# Reshaping a nanobody against a DUF1033 protein

The target was the DUF1033 domain-containing protein of Granulicatella balaenopterae: MFQVKVMRGYSEPWWFFEDWQEDVINSQSYQGLATAKIAFNQLKEEYKVQFDHMKAKNNYCIAFWNDNDIEFCEECDDDVQIFTGILIVDQNNQLVIEKEVGEKSVKES

The starting binder was a 115-residue nanobody: QVQLQESGGGLVQAGGSLRLSCAVSGITVSSAIMYWYRQAPGKQRELVAIIFLSGFILYADSAKGRFTISRDNTKNTVYLQMDNLKPEDTAVYYCNALYKLRNYWGQGTQVTVSS

The two are predicted to dock like this:
Amino acid sequence: MFQVKVMRGYSEPWWFFEDWQEDVINSQSYQGLATAKIAFNQLKEEYKVQFDHMKAKNNYCIAFWNDNDIEFCEECDDDVQIFTGILIVDQNNQLVIEKEVGEKSVKES
Amino acid sequence: QVQLQESGGGLVQAGGSLRLSCAVSGITVSSAIMYWYRQAPGKQRELVAIIFLSGFILYADSAKGRFTISRDNTKNTVYLQMDNLKPEDTAVYYCNALYKLRNYWGQGTQVTVSS
């Protein structure tokens, strides 16, 4: 069971602060990783058109933003950049990280 | 101002068909990712189908081969054609739009499949 999540908040999706799940605005469950990857890639291509900026931490953890998407944060006493994030997590809410070709079994054992 | 209204639910015999409609106002359906969900009593809400902005479609395993999502941009409506219905398909079916990072939900339409 894998989930593709969309997050919106004051930070990129890869920080995983203690209450990070409160920033999740959409979550979709998939039985298989292959289907989750297809859905993630569709969201990625759609958001690339909708947002001016994109930054990826991993293949399946990406932040998007527009410079004008700013919100006053009372706790910060300042304006903050709003980020939209997409990610794939497993059933334990652990980020799915796909190793590049050539990875050795040493890391996996 | 964004509104989603489902219709087309009802009581149907096992093996029958229903077509659900989700009429959308306040946004253009082609500008949103459109979802069908369902929720049976005592169960978690589950995905049925997605149609992305591009028109790319995904189905949940339970829906593949029996259900068809479609989008009519002229009528600003999303459909779910449900064929070969089973008692296990009994649920409230919800239309959902993800538009500019906001979720909009309809009130749902009841589908009841009798054996």

The site on the target combined a helical face, spanning Ile38 to Gln50, with strands carrying Val6, Arg8 and Ile25 to Tyr30. Numbering runs sequentially along each chain and follows no antibody scheme. Nothing was measured in a laboratory: every structure and outcome came from computation. Each mutant was built on the best design so far, called the template, and compared with it.

## Side chains facing the target's strands

Tyr35Phe removed a hydroxyl from CDR1. The tyrosine had no assignable contacts, because the starting nanobody could not be placed reliably on the target. Predicted affinity following this mutation turned out far higher, and the mutant became the template. The complex now had a defined arrangement, with Phe35 resting against target Gln28. The ring probably fitted a spot where a hydroxyl was crowded or costly to bury.

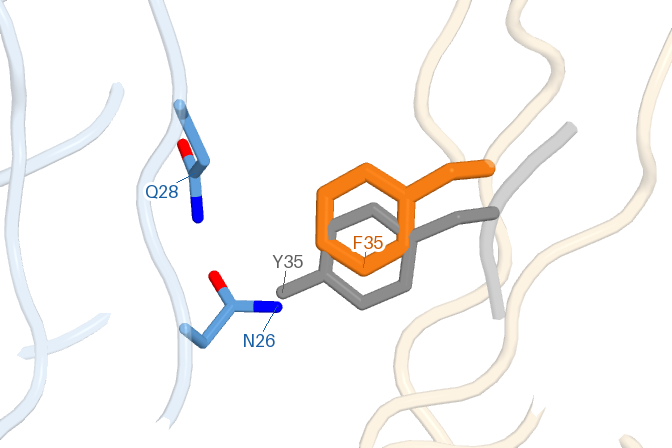
Tyr35Phe is shown with the old side chain in gray, the new one in orange, and target Asn26 and Gln28 in blue. Each close-up shows one of several predicted models, with close polar atoms joined by dashes; only those that persist from model to model count as bonds in the text.

Ile50Met changed a CDR2 residue that only grazed target Gln28 and Tyr30. With it applied, binding was predicted to be reduced, so Ile50 stayed. Methionine made the same faint contacts, perhaps adding flexibility without any extra packing to pay for it.

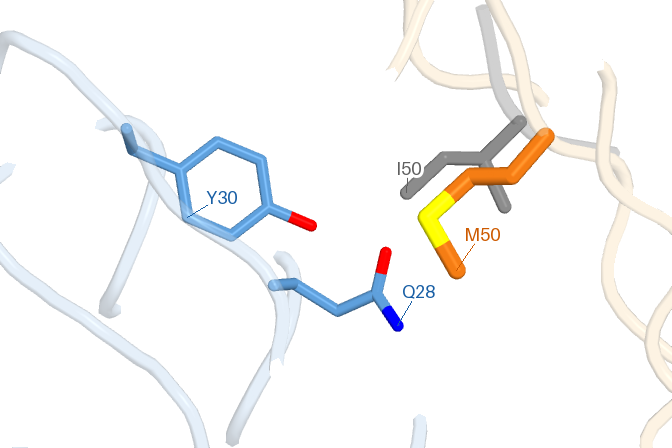
Ile50Met is shown beside target Gln28 and Tyr30.

Leu98Pro replaced a CDR3 leucine that lay against target Asn26. In this variant, the modelled interaction was greatly weakened, and the mutation was dropped. The nanobody no longer had a reliable placement. Proline restricts the backbone and lacks leucine's reach, and either property could have disturbed the fit.

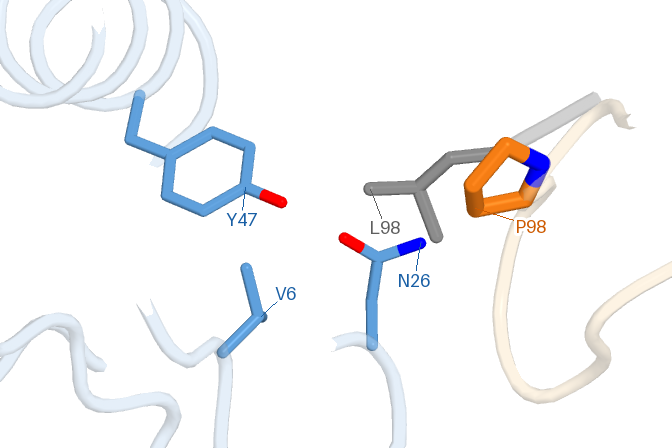
Leu98Pro is laid onto the template's pose, near target Val6, Asn26 and Tyr47.

## CDR2 on the helix and CDR3 alongside

Leu53Met + Lys100Ile altered two loops. In CDR2, Leu53 touched target Glu46 and made a backbone hydrogen bond with it, while Lys100 in CDR3 had no consistent partner. For this mutant, predicted binding improved, and both mutations entered the template. Met53 kept the leucine's contacts, Ile100 still had no steady partner, and binder Ser54 gained a hydrogen bond to target Glu46. CDR2 may have settled better against the helix, but neither mutation could be credited alone.

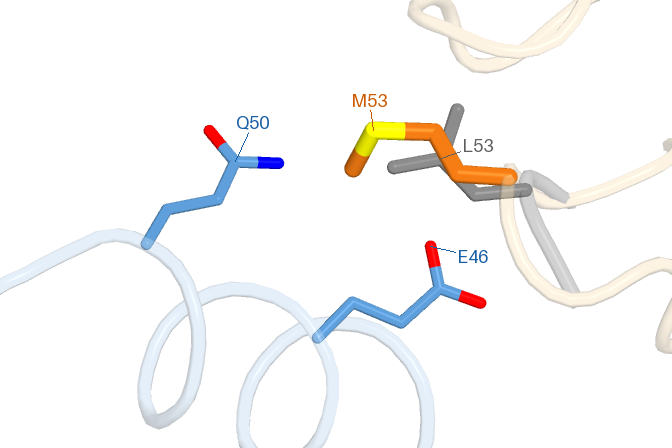
Leu53Met is shown with target Glu46 and Gln50.

Leu98Asn put a polar amide in place of the leucine resting on target Asn26. Introducing it sharply decreased the computed affinity, so Leu98 was retained. No dependable binding arrangement emerged. Asparagine roughly resembles leucine in shape, which suggested that this position also needed a nonpolar surface.

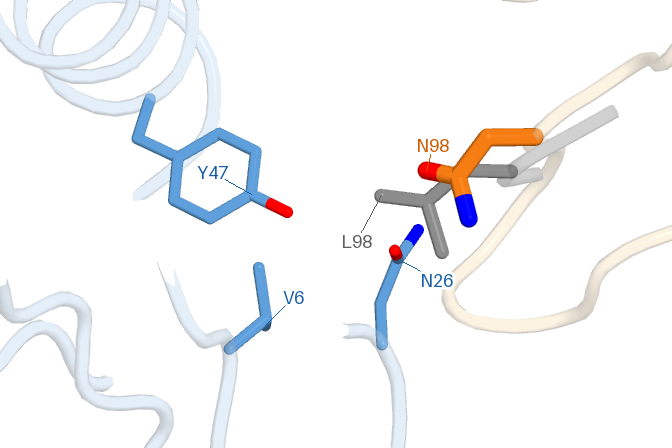
Leu98Asn is shown near target Val6, Asn26 and Tyr47.

Phe56Tyr added a hydroxyl to the CDR2 ring lying against target Ile38 and Gln42. Where this mutation was made, predicted affinity slipped, and the template stood. Tyrosine kept both contacts, and binder Asn103 gained a hydrogen bond to the backbone of target Ile25, but binder Ser54 lost its hydrogen bond to target Glu46. The added polar group may have nudged CDR2 out of its preferred position.

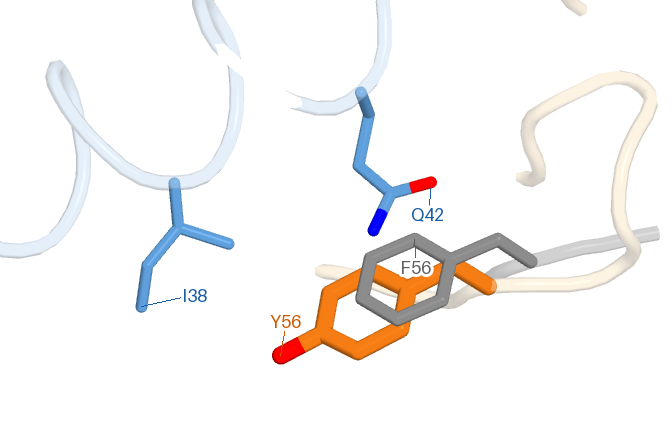
Phe56Tyr is shown against target Ile38 and Gln42.

Tyr99Asp exchanged a CDR3 ring that had no regular target contact for a small acidic group. Affinity following the change was computed to be higher, making this mutant the template. Asp99 itself only brushed target Tyr47. However, binder Met53 now packed against that tyrosine, and binder Leu98 reached target Val6 and Ile25, while binder Leu101 gave up its packing against target Arg8, Ile25 and Thr84. The benefit was probably indirect, arising from a loop adjustment that seated other side chains better.

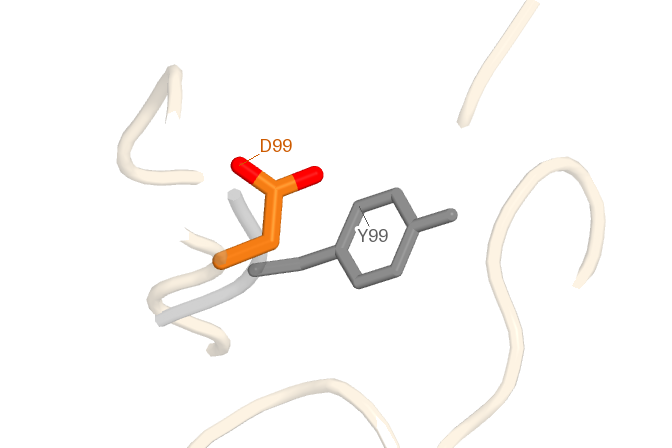
Tyr99Asp is shown with no target residue close enough to draw.

## Aromatic contacts and the CDR3 flank

Phe52Tyr modified a CDR2 ring nestled among target Ala39, Gln42, Leu43 and Glu46. With it applied, expected binding was roughly maintained, and the template kept Phe52. Tyrosine hydrogen-bonded to the backbone of target Ala39 and still lay against Gln42 and Glu46, but no longer packed against Ala39 or Leu43. Binder Leu58 also lost contact with target Ile38. The new bond apparently just offset the lost nonpolar packing.

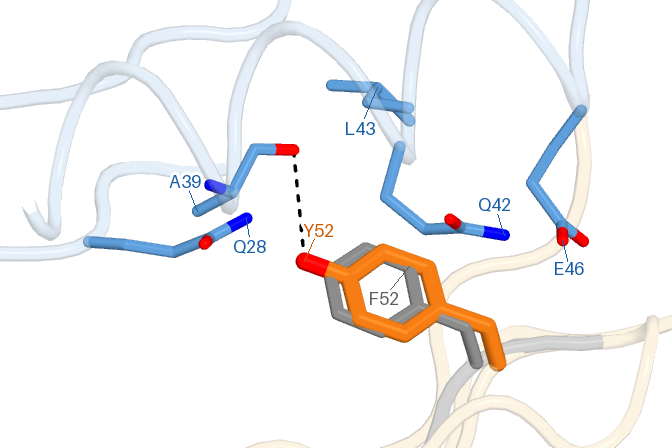
Phe52Tyr is shown among target Gln28, Ala39, Gln42, Leu43 and Glu46.

Phe35Leu replaced the CDR1 ring on target Gln28 with a smaller aliphatic side chain. In this variant, the predicted interaction was weakened, so Phe35 remained. Leucine still touched the same glutamine, and the contacts alone did not explain the loss. A broad, flat ring may have covered that surface better.

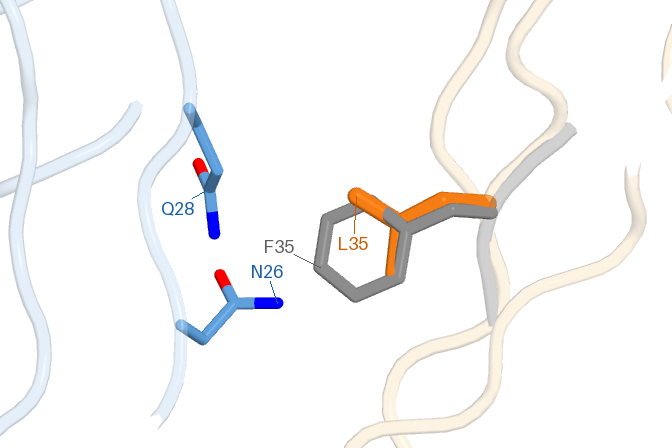
Phe35Leu is shown beside target Asn26 and Gln28.

Phe52Val + Ile100Asp shrank the residue touching target Ala39, Gln42, Leu43 and Glu46, and replaced an isoleucine that by now lay against target Gln50 and Phe51. For this mutant, modelled binding deteriorated severely, and neither mutation was kept. The nanobody could not be positioned with confidence. Valine may have left a gap at the helix, or aspartate may have been unwelcome beside a nonpolar ring, but their effects could not be separated.

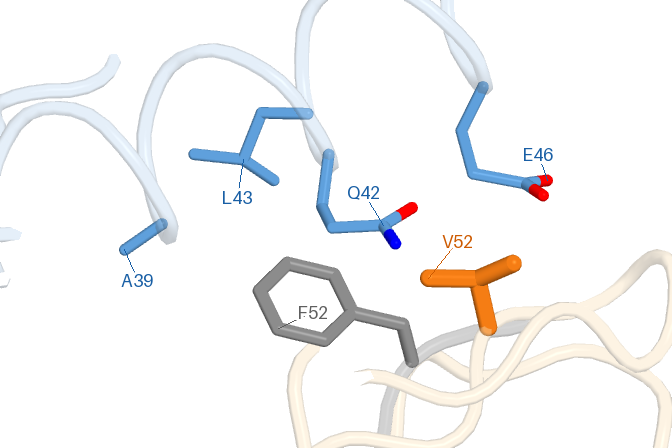
Phe52Val is shown with target Ala39, Gln42, Leu43 and Glu46.

Leu101Gln changed a CDR3 residue that now only skimmed target Arg8 and Ile25. Introducing it left predicted affinity essentially unchanged, and the template stayed as it was. Glutamine lay against target Arg8. This lightly engaged position apparently did not require a hydrophobic side chain.

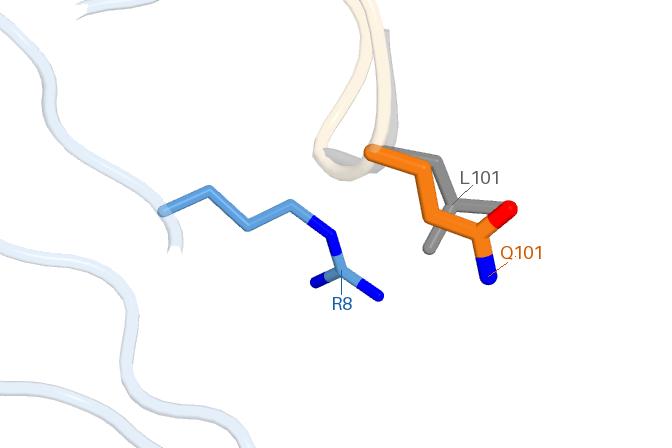
Leu101Gln is shown next to target Arg8.

Phe52Arg + Leu101Asp placed a positive charge where the ring met target Ala39, Gln42, Leu43 and Glu46, and a negative one where leucine grazed target Arg8 and Ile25. Where both were made, computed affinity fell steeply, and the pair was discarded. No trustworthy arrangement remained. Although each new charge had an opposite one nearby on the target, any attraction seemingly failed to repay the lost packing. The ring's removal was a plausible cause, but neither mutation was tested alone.

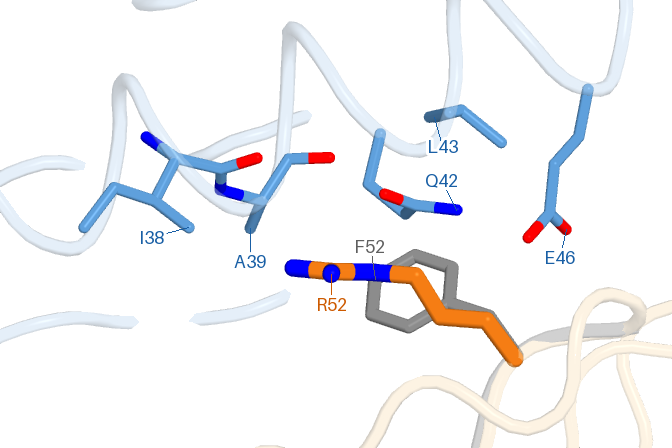
Phe52Arg is laid onto the template's pose, among target Ile38, Ala39, Gln42, Leu43 and Glu46.

## Around the helix's glutamines

Phe56Asn swapped the ring on target Ile38 and Gln42 for a short amide. Predicted affinity following the swap turned out lower, so Phe56 stayed. Asparagine touched and hydrogen-bonded to target Gln42 but lost Ile38. Packing also disappeared between binder Phe52 and target Leu43, and between binder Asn103 and target Ile25. Together with the tyrosine result, this suggested that position 56 preferred a wholly nonpolar ring.

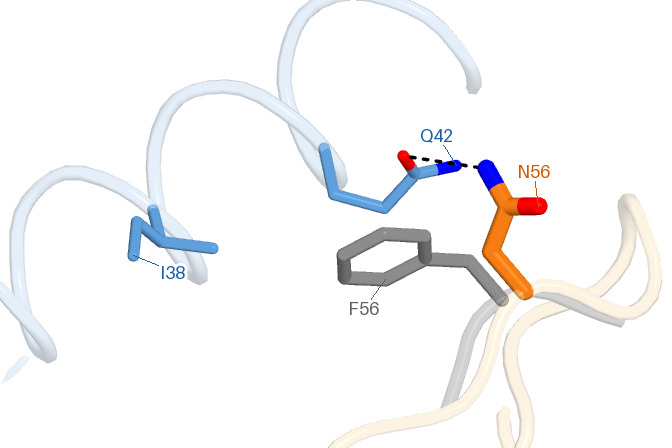
Phe56Asn is shown beside target Ile38 and Gln42.

Met53Lys put a charge on a residue that lay along target Glu46, Tyr47 and Gln50, with a backbone hydrogen bond to Glu46. With it applied, modelled binding was reduced, and Met53 was retained. Lysine kept the contacts with target Glu46 and hydrogen-bonded to Gln50, but no longer packed against Tyr47 or Gln50. Binder Ser54 lost hydrogen bonds to target Gln42 and Glu46, and target Leu43 met binder Ile33 instead of Phe52. No salt bridge appeared, and the charge probably unsettled the surrounding CDR2 contacts.

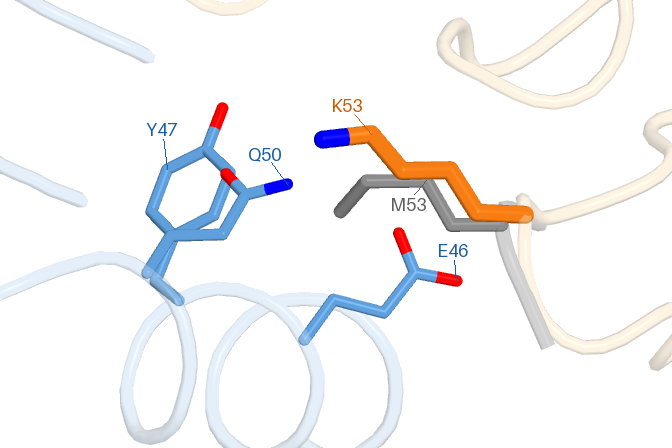
Met53Lys is shown with target Glu46, Tyr47 and Gln50.

## CDR3 against the strands

Leu101His placed a polar ring where leucine lightly touched target Arg8 and Ile25. In this variant, the computed interaction was approximately preserved, and the template kept Leu101. His101 made a backbone hydrogen bond with target Arg8. As with glutamine, a new contact brought no clear gain, suggesting a tolerant position.

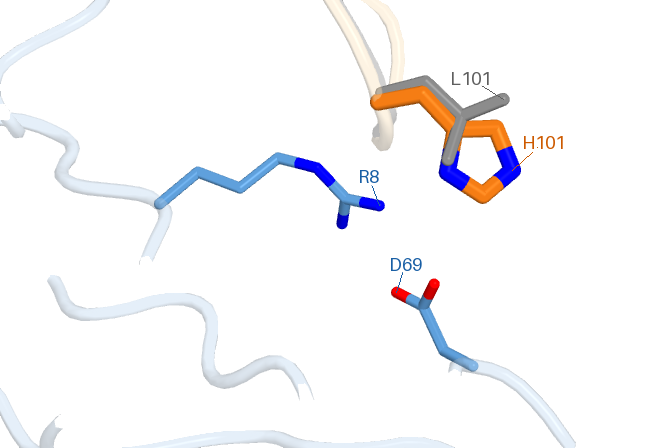
Leu101His is shown near target Arg8 and Asp69.

Leu98Ile moved the branch point of the side chain seated against target Val6, Ile25 and Asn26. For this mutant, predicted binding deteriorated greatly, so Leu98 remained. Isoleucine kept only target Asn26, and binder Met53 lost its packing against target Tyr47. Since the two isomers share size and nonpolar character, shape was the likely cause: branching next to the backbone may have kept the side chain from reaching as far.

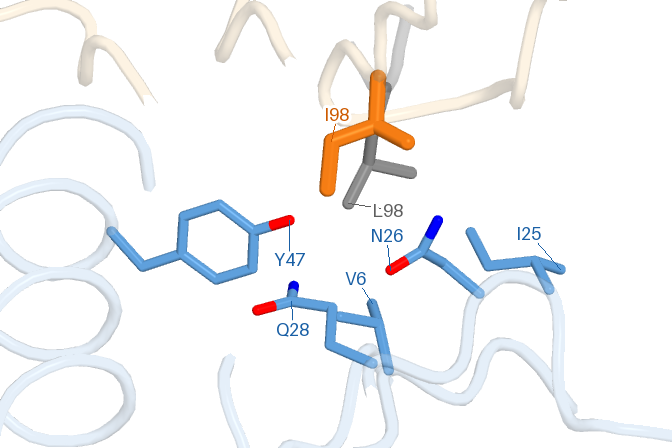
Leu98Ile is shown among target Val6, Ile25, Asn26, Gln28 and Tyr47.

## The whole interface

The best design carried Tyr35Phe + Leu53Met + Tyr99Asp + Lys100Ile. It had a confidently modelled interface and was predicted to bind far better than the starting nanobody.

Its sequence was: QVQLQESGGGLVQAGGSLRLSCAVSGITVSSAIMFWYRQAPGKQRELVAIIFMSGFILYADSAKGRFTISRDNTKNTVYLQMDNLKPEDTAVYYCNALDILRNYWGQGTQVTVSS

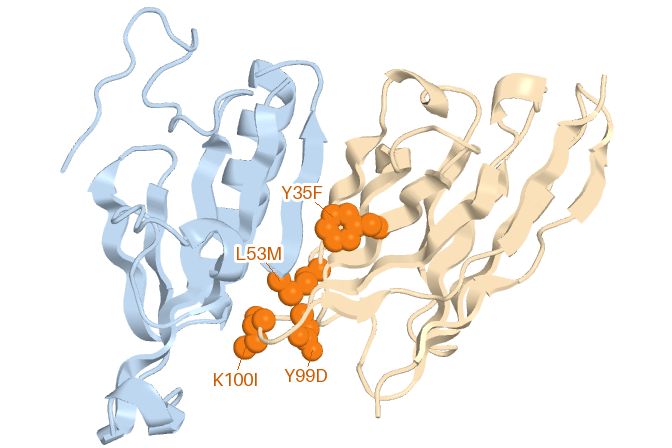
The final complex is shown with the target in pale blue, the binder in pale orange, and the side chains that differ from the start as orange spheres.

Against the target's strands, the predictions favored closely fitting nonpolar side chains: phenylalanine at binder position 35 on target Gln28, and leucine at 98 on target Val6, Ile25 and Asn26. Hydrogen bonds from binder Tyr37, Asn96 and Asn103 to the target's Ile25 to Ser27 stretch accompanied them, although no mutant tested those binder residues.

Along the helix, the predictions favored an aromatic ring at binder position 52, methionine over lysine at 53, and phenylalanine at 56, with Ser54 hydrogen-bonding to target Gln42 and Glu46. In CDR3, aspartate was preferred to tyrosine at 99, and 101 accepted leucine, glutamine or histidine. Binder Ile100 lay against target Gln50 and Phe51, though its contribution was never isolated.

The changes to avoid, by these predictions, were a hydroxyl or a smaller side chain at 35 or 56, methionine at 50, and proline, asparagine or even isoleucine at 98. Both double mutants lacking the ring at 52 also fared very poorly. On this target, trading established packing for a new hydrogen bond brought no predicted gain.